Biochemist: We start with a nanobody against the virulence factor membrane-bound polymerase C-terminal domain-containing protein of Variovorax sp.

The target: MLLFQNTVRFAELTTTELTPQNAAYINALAKDMLHFSPEPRVVSQLLDSAVLLGRTDEVAFYSARYKAAFPQAYAQWLKSEKLPRQSLGPLQ

The starting binder: QVQLVESGGGLVQAGGSLRLSCAVSGRTLSKYVIGWFRQAPGKEREFVAGIRWSDGKTYVADSAKGRFTISRDNAKNSVYLQMDSLKPEDTALYYCAATEVSPRLKEFLEDAYDYWGQGTQVTVSS

Here is the predicted structure of the unmutated complex.
């Protein structure tokens, strides 16, 4: 039961387009999923949502751990230019 | 090609205020975010605040919100960090840095910054 629920939550996390409207939800979901699936896609969604929410302390904390655990994925994430479709507001 | 020179550091009593300046030269700044970072002894360098040159949009670290204000002066090609209600834990070497604007707001991370100043020391005594 719990493993099935986490599989469904992981699919939701990795397939849902991040937007300003769902950023807080996606951030919370990604943090929960780190306990069960600490892998690059989860960390990237956590970081992308934290950036969109302006949570600089979270970005610093999780990016340092991302860099340490998955250095190639971190480098790719750092250079990524893709944002959620509704992401233009925070950049003004 | 972008050069940054910090100034305005010094010794200040806790609860006091200090204004840091960053003179920026070299190229047209409209594509850039200018950021302030700090590094306390024995600690990792951390983001403090940033400003997007084109429209003045600001980003302030959680630890500095309500106390620090970042601003720019287009005429002087300068960025300022106004630091109020200073605490001993604000003691650090403060750096000004620059990076090109990105659609993703990764400007909180030092790894994203291409150009750095030499740093200016801020010491807050109790």
């Amino acid at each position: 039961m719990l493993l099935f629920q986490n599989t469904v939550r992981f699919a939701e996390l990795t397939t849902t387009e991040l937007t300003p409207q769902n950023a807080a939800y996606i951030n919370a979901l990604a943090k929960d999923m780190l306990h069960f699936s600490p892998e690059p896609r989860v960390v990237s969604q956590l970081l992308d949502s934290a950036v969109l929410l302006g949570r600089t302390d979270e970005v610093a904390f999780y990016s340092a751990r991302y860099k340490a655990a998955f250095p190639q994925a971190y480098a790719q994430w750092l250079k990524s230019e893709k944002l959620p479709r509704q992401s233009l507001g925070p950049l003004q | 090609q972008v050069q940054l020179v910090e100034s305005g550091g010094g010794l200040v009593q806790a609860g006091g205020s200090l204004r840091l300046s960053c003179a920026v030269s070299g190229r047209t700044l409209s594509k850039y975010v200018i950021g302030w970072f700090r590094q306390a002894p024995g600690k990792e360098r951390e983001f403090v605040a940033g400003i997007r040159w084109s429209d003045g949009k600001t980003y302030v670290a959680d630890s500095a919100k309500g106390r620090f204000t970042i601003s720019r002066d287009n005429a002087k090609n300068s960025v300022y960090l106004q630091m109020d209600s200073l605490k001993p834990e604000d003691t650090a070497l403060y750096y000004c840095a620059a990076t090109e604007v990105s659609p993703r707001l990764k400007e909180f991370l030092e790894d994203a910054y291409d150009y750095w100043g030499q740093g200016t020391q801020v010491t807050v005594s109790s």

How does it sit?

Structural biologist: All structures and outcomes here are computed, not measured. With each chain numbered sequentially, most contacts come from the binder's CDR3 loop. Its Leu105, Phe108 and Leu109 cover a hydrophobic target surface including Val51, Val59 and Trp77, while its Arg104 and Asp111 form salt bridges with target Asp48 and Lys67. Framework residues Phe47 and Asp62 meet target Thr56.

Biochemist: Val101 in CDR3 has no stable target contact. Would Val101Ala tighten or loosen the grip?

Structural biologist: Likely neither, by prediction. Alanine makes no stable contact either, so the starting design remains our baseline for comparison.

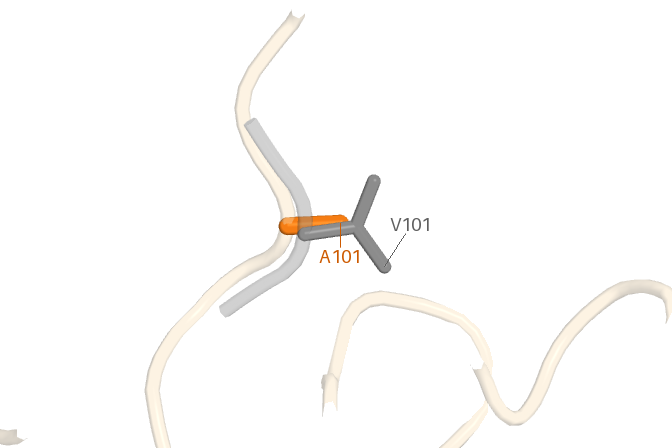
Val101Ala, with the old side chain gray and the new orange; target residues, blue in close-ups, are too distant to appear. Only one of the repeated predictions is pictured each time, with dashes for its possible hydrogen bonds; some don't hold up in repeat predictions, and the text doesn't count them.

Biochemist: Arg104Asp/Asp111Phe replaces both salt-bridging residues. Does it reduce affinity?

Structural biologist: Yes, predicted affinity decreases. The mutant cannot be placed reliably on the target. Losing the charge pairs is a plausible cause, but the two mutations' effects cannot be separated.

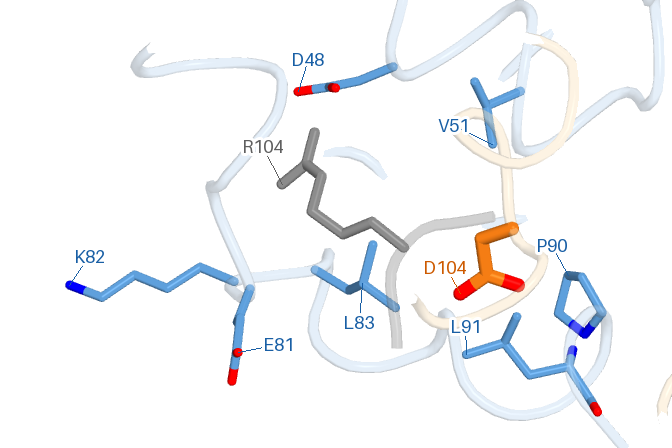
Arg104Asp laid onto the earlier pose, with target residues including Asp48, Glu81 and Lys82.

Biochemist: Neither Arg52 in CDR2 nor Ser102 in CDR3 touches the target consistently. How would you categorise Arg52Phe/Ser102Glu?

Structural biologist: As affinity-neutral in the predictions. The binder shifts and its Glu102 meets target Arg85, but its Arg104 loses the bridge to target Asp48. Gains and losses may cancel.

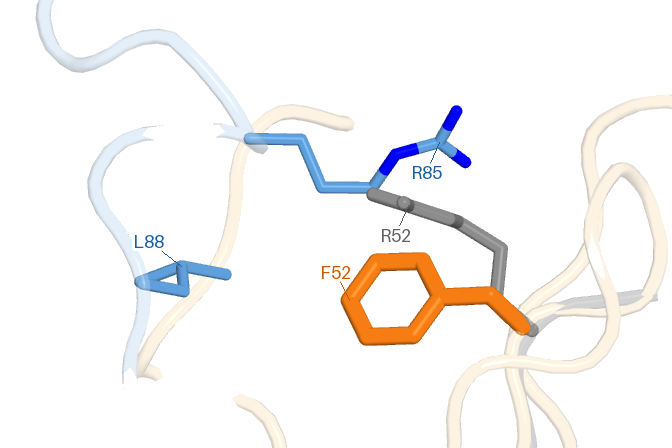
Arg52Phe near target Arg85 and Leu88, with the old binder laid onto the new pose.

Biochemist: Lys57 in CDR2 has no regular partner, while binder Pro103 rests on target Leu83. What does Lys57Arg/Pro103Gly do to complex formation?

Structural biologist: It is predicted to leave it about the same. Arg57 finds no partner, Gly103 grazes target Glu81, and the shifted pose loses the bridge to target Asp48. The baseline stays.

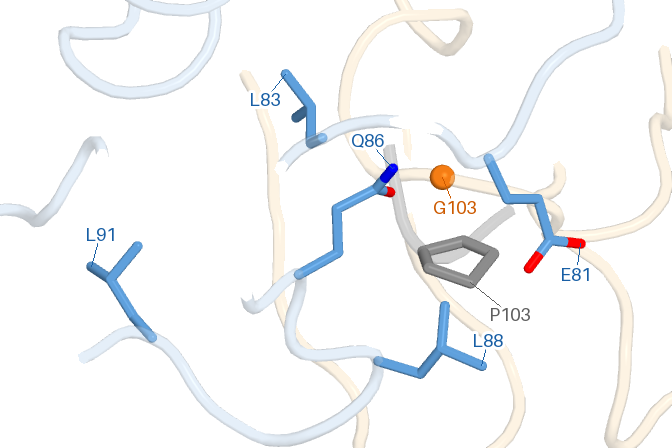
Pro103Gly, with target residues including Glu81 and Leu83.

Biochemist: Would Pro103Arg/Leu105Gly disrupt binding? It replaces that proline and the leucine lying against target Val51.

Structural biologist: No, it enhances predicted binding and becomes the baseline. In a shifted pose, Arg103 lies against target Leu78, Gly105 brushes target Trp77, and binder Ser102 meets target Glu81. Either mutation, or both, could be responsible.

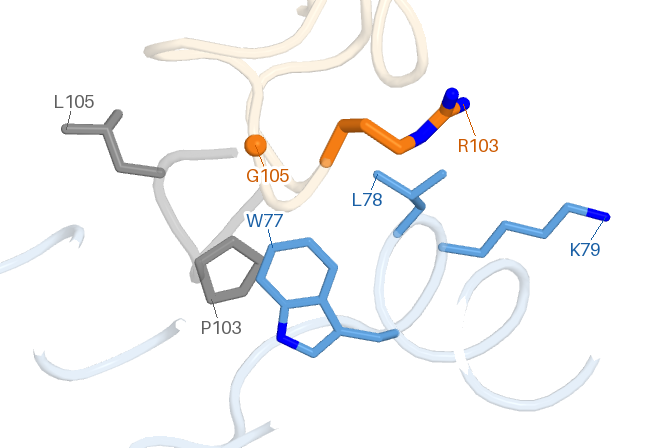
Pro103Arg/Leu105Gly near target Trp77, Leu78 and Lys79, with the old binder laid onto the new pose.

Biochemist: Binder Lys57 still lacks a partner. Would Lys57Arg alone tighten or loosen the grip?

Structural biologist: It is predicted to tighten it, and is carried forward. The pose moves and Arg57 reaches target Gln92. Arginine found no partner alongside Pro103Gly, so its value probably depends on the surrounding pose.

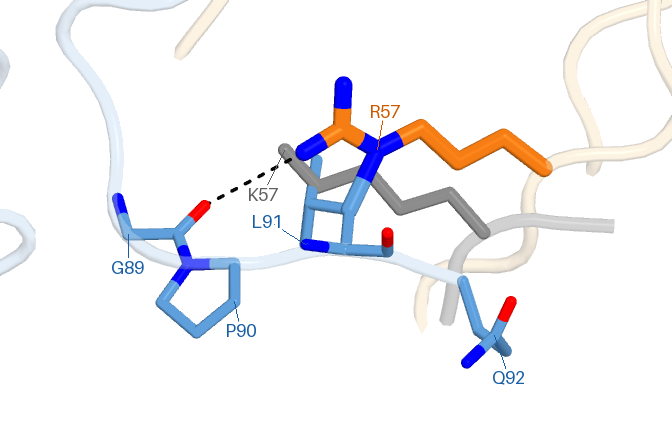
Lys57Arg beside target Gly89, Pro90, Leu91 and Gln92.

Biochemist: Binder Arg104 now hydrogen-bonds to the target backbone at Pro84 and Arg85, while binder Asp111 holds target Lys67 and Tyr74. Does Arg104Lys/Asp111Ser reduce affinity?

Structural biologist: Yes, computed affinity falls. Lys104 makes only glancing contacts, and Ser111 hydrogen-bonds to target Lys67 without a salt bridge. Lysine has fewer hydrogen-bond donors than arginine, and serine has no charge, so both may contribute.

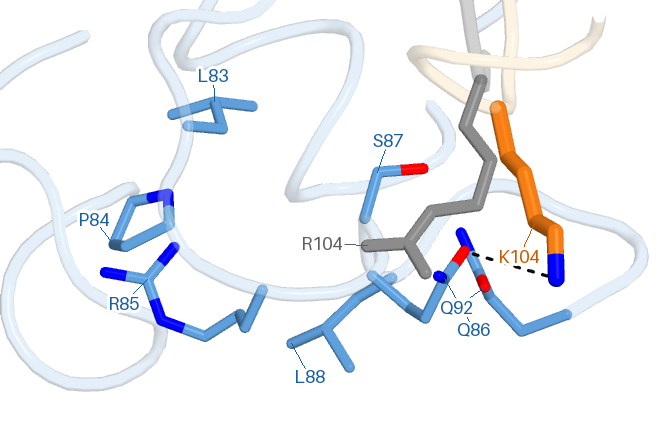
Arg104Lys, with target residues including Pro84, Arg85 and Gln86.

Biochemist: Binder Lys106 lies along target Trp77 and Leu78, hydrogen-bonding to the tryptophan's backbone. How would you categorise Lys106Met?

Structural biologist: Affinity-reducing, as modelled. Methionine keeps the packing but cannot donate that hydrogen bond, which likely matters. The pose also shifts, taking binder Leu109 off target Trp77.

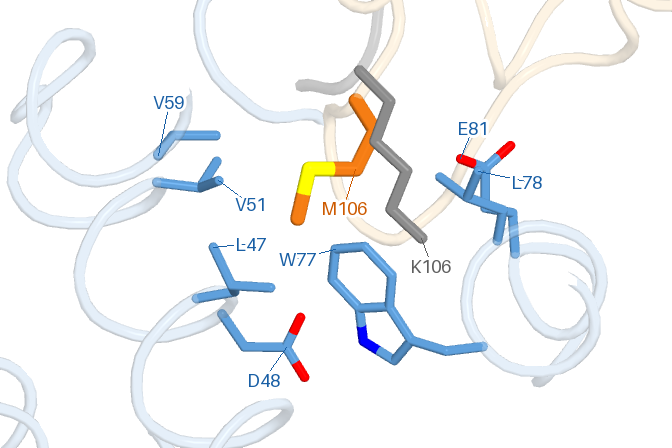
Lys106Met, with target residues including Trp77 and Leu78.

Biochemist: In the baseline, Leu109 touches target Trp77 and Val101 still has no partner. What is the outlook for complex formation with Val101Ala/Leu109Ile?

Structural biologist: It is predicted to be favoured, and both mutations join the baseline. Ile109 touches target Leu78 as well as Trp77. Ala101 makes no lasting contact and was neutral alone earlier, so isoleucine's shape is the likelier cause.

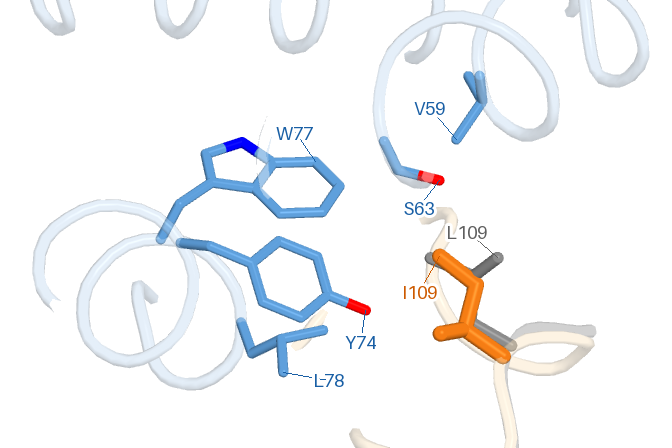
Leu109Ile, with target residues including Val59, Trp77 and Leu78.

Biochemist: Binder Lys106 and Ile109 both contact target Trp77 and Leu78, while Asp55 in CDR2 has no stable contact. Would Asp55Asn/Lys106Asp/Ile109Pro disrupt binding?

Structural biologist: Yes, predicted binding is severely disrupted, and no reliable pose emerges. Aspartate cannot replace lysine's hydrogen bonds to the target backbone, and proline may distort CDR3, but the blame cannot be apportioned.

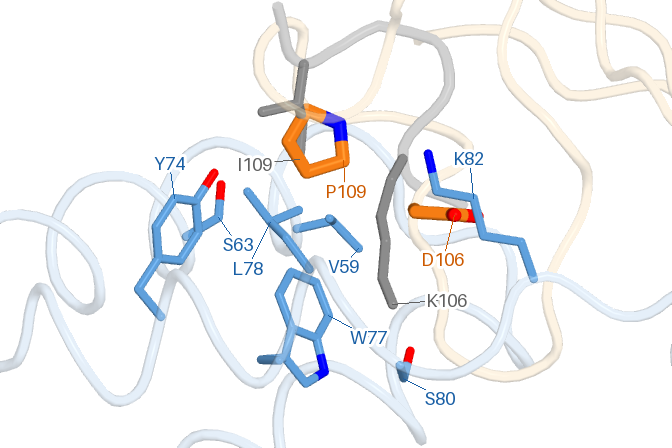
Ile109Pro and Lys106Asp, with target residues including Trp77, Leu78 and Ser80.

Biochemist: Binder Gly105 only skims target Val51 and Val59. Would Gly105Ile tighten or loosen the grip?

Structural biologist: Loosen it, according to the prediction. Ile105 does meet target Val51, but the binder shifts, its Ser102 loses a hydrogen bond to target Glu81, and its Asp62 approaches the like-charged target Asp57. Those costs may outweigh the packing.

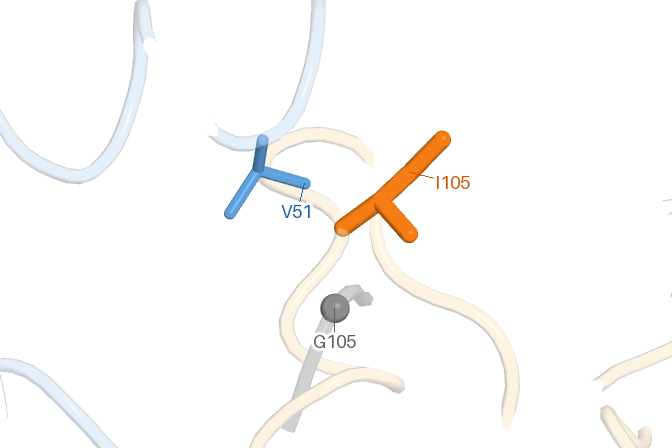
Gly105Ile beside target Val51.

Biochemist: Does Gly105Leu, restoring the original residue at that lightly touching position, reduce affinity?

Structural biologist: No, predicted affinity increases, and this becomes the baseline. Leu105 nestles against target Asp48, Val51 and Leu52, and the shifted framework regains target Thr56, although binder Arg104 loses backbone partners. Leucine branches farther from the main chain than isoleucine, which may suit this helix better.

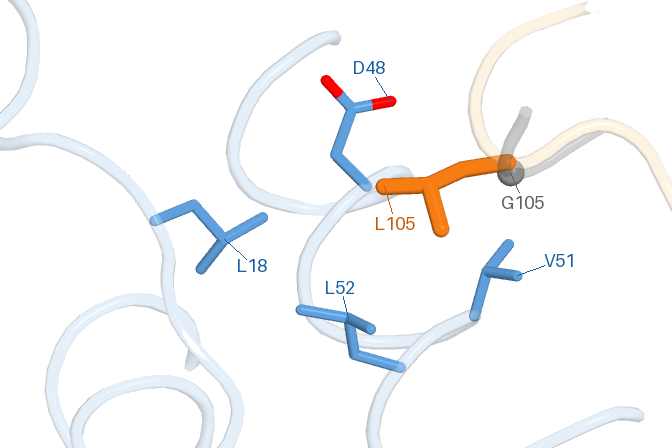
Gly105Leu near target Leu18, Asp48, Val51 and Leu52, with the old binder laid onto the new pose.

Biochemist: In CDR3, Thr99 has no stable contact, Glu100 sits near target Glu81, and Glu107 grazes target Val51. Which category fits Thr99Val/Glu100Arg/Glu107Gln?

Structural biologist: Affinity-enhancing, by prediction, and all three are kept. None of the new residues makes a firm contact, but binder Arg103 gains a salt bridge to target Glu81, and binder Ala101 a backbone hydrogen bond to target Lys82. Less negative charge near that glutamate may let the loop settle, though no single mutation can be credited.

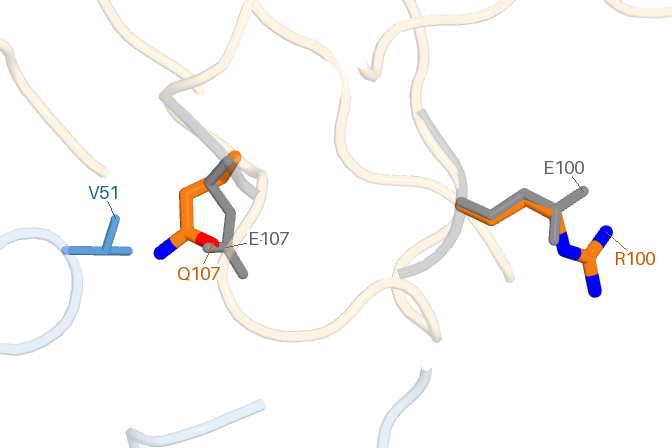
Glu107Gln and Glu100Arg, with target Val51.

Biochemist: Binder Arg104 now bridges to target Asp48 and runs along target Ser80 to Lys82. How should Arg104Thr affect complex formation?

Structural biologist: It is predicted to be disfavoured. Thr104 touches target Leu88 instead, and binder Ala101 and Ser102 lose their hydrogen bonds to target Lys82. Arginine's reach and charge probably help anchor this stretch.

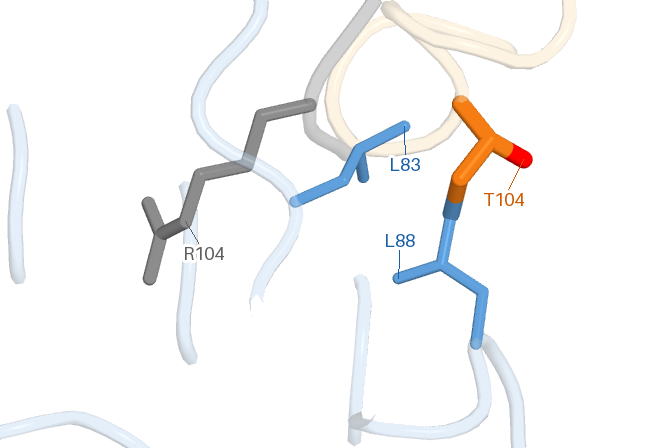
Arg104Thr near target Leu83 and Leu88, with the old binder laid onto the new pose.

Biochemist: Binder Arg52 hydrogen-bonds to the backbone of target Gln92 but lies near the like-charged target Lys82. Binder Leu105 still covers target Asp48, Val51 and Leu52. Would Arg52Phe/Leu105Gly disrupt binding?

Structural biologist: Yes, modelled binding is greatly weakened. Phe52 has no lasting contact, Gly105 scarcely reaches target Val51, and CDR3 loses bonds to target Glu81 and Lys82. Lost leucine packing is a likely contributor. Yet each mutation appeared earlier in a neutral or improved mutant, so context seems to matter.

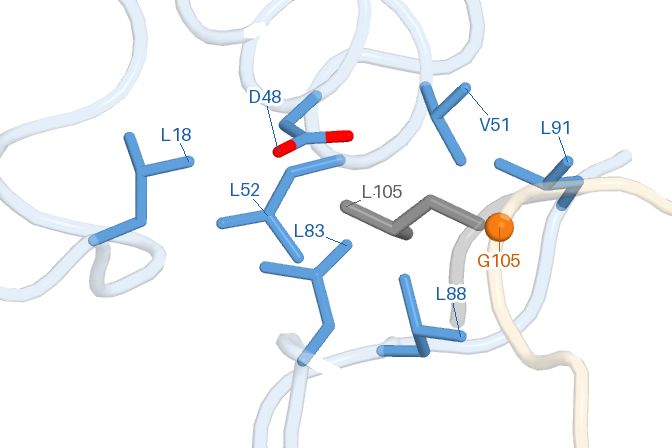
Leu105Gly, with target residues including Asp48, Val51 and Leu52.

Biochemist: Binder Ile109 now rests against target Val59 and Trp77. Would Ile109Val tighten or loosen the grip?

Structural biologist: It is expected to loosen it. Valine keeps target Trp77 but loses Val59. With one carbon fewer, it is apparently too short to span both.

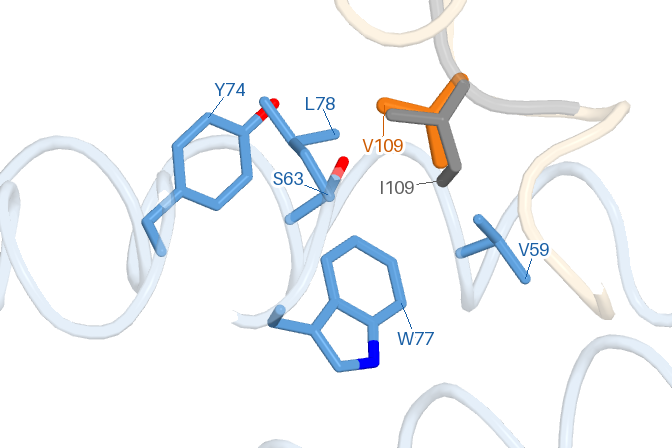
Ile109Val, with target residues including Val59 and Trp77.

Biochemist: Binder Arg52 bonds to target Gln92, binder Arg57 brushes target Pro90 and Gln92, and binder Lys106 bonds to target Trp77 and Ser80. Does Arg52Tyr/Arg57Tyr/Lys106Arg reduce affinity?

Structural biologist: Yes, computed affinity decreases. Arg106 keeps lysine's contacts and adds a salt bridge to target Asp48, while Tyr57 engages target Pro90 and Leu91. However, Tyr52 has no stable partner, and CDR3 again loses bonds to target Glu81 and Lys82. Those losses may dominate, but which mutation causes them is unclear.

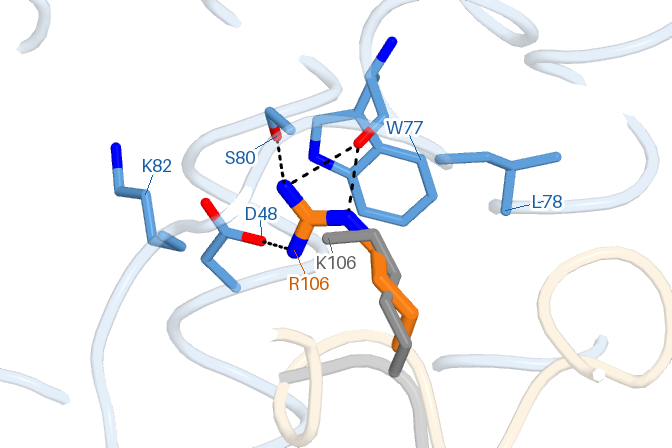
Lys106Arg, with target residues including Asp48, Trp77 and Ser80.

Biochemist: Which design comes out best overall?

Structural biologist: The one carrying Lys57Arg/Thr99Val/Glu100Arg/Val101Ala/Pro103Arg/Glu107Gln/Leu109Ile. It is predicted to bind far better than the start, with a confidently modelled interface.

Its sequence: QVQLVESGGGLVQAGGSLRLSCAVSGRTLSKYVIGWFRQAPGKEREFVAGIRWSDGRTYVADSAKGRFTISRDNAKNSVYLQMDSLKPEDTALYYCAAVRASRRLKQFIEDAYDYWGQGTQVTVSS

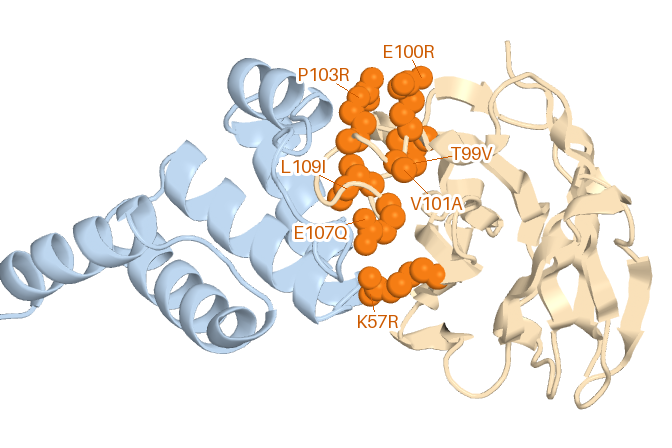
The final complex, with the target pale blue, the binder pale orange and side chains that differ from the start as orange spheres.

Biochemist: So what does this target want from a binder?

Structural biologist: The predictions favour a closely fitted hydrophobic centre in CDR3: Leu105 against target Val51 and Leu52, Phe108 against target Val51, Thr56 and Val59, and Ile109 across target Val59 and Trp77. Shape matters, since isoleucine at 105 and valine at 109 both fare worse.

Around that centre they favour charged, hydrogen-bonding binder side chains: Arg103 for target Glu81, Arg104 for target Asp48, Lys106 for target Ser80 and the Trp77 backbone, and Asp111 for target Lys67 and Tyr74. CDR2 contacts with the target's C-terminus and framework contacts with target Thr56 add support. The evidence is less direct for binder positions 103 and 111, which change only alongside others, and for Phe108, which never changes.

They argue against shortening binder Arg104, removing the polar tip of its Lys106, and probably placing acidic residues near target Glu81. Extra contacts elsewhere appear not to pay if CDR3 loses its bonds to target Glu81 and Lys82.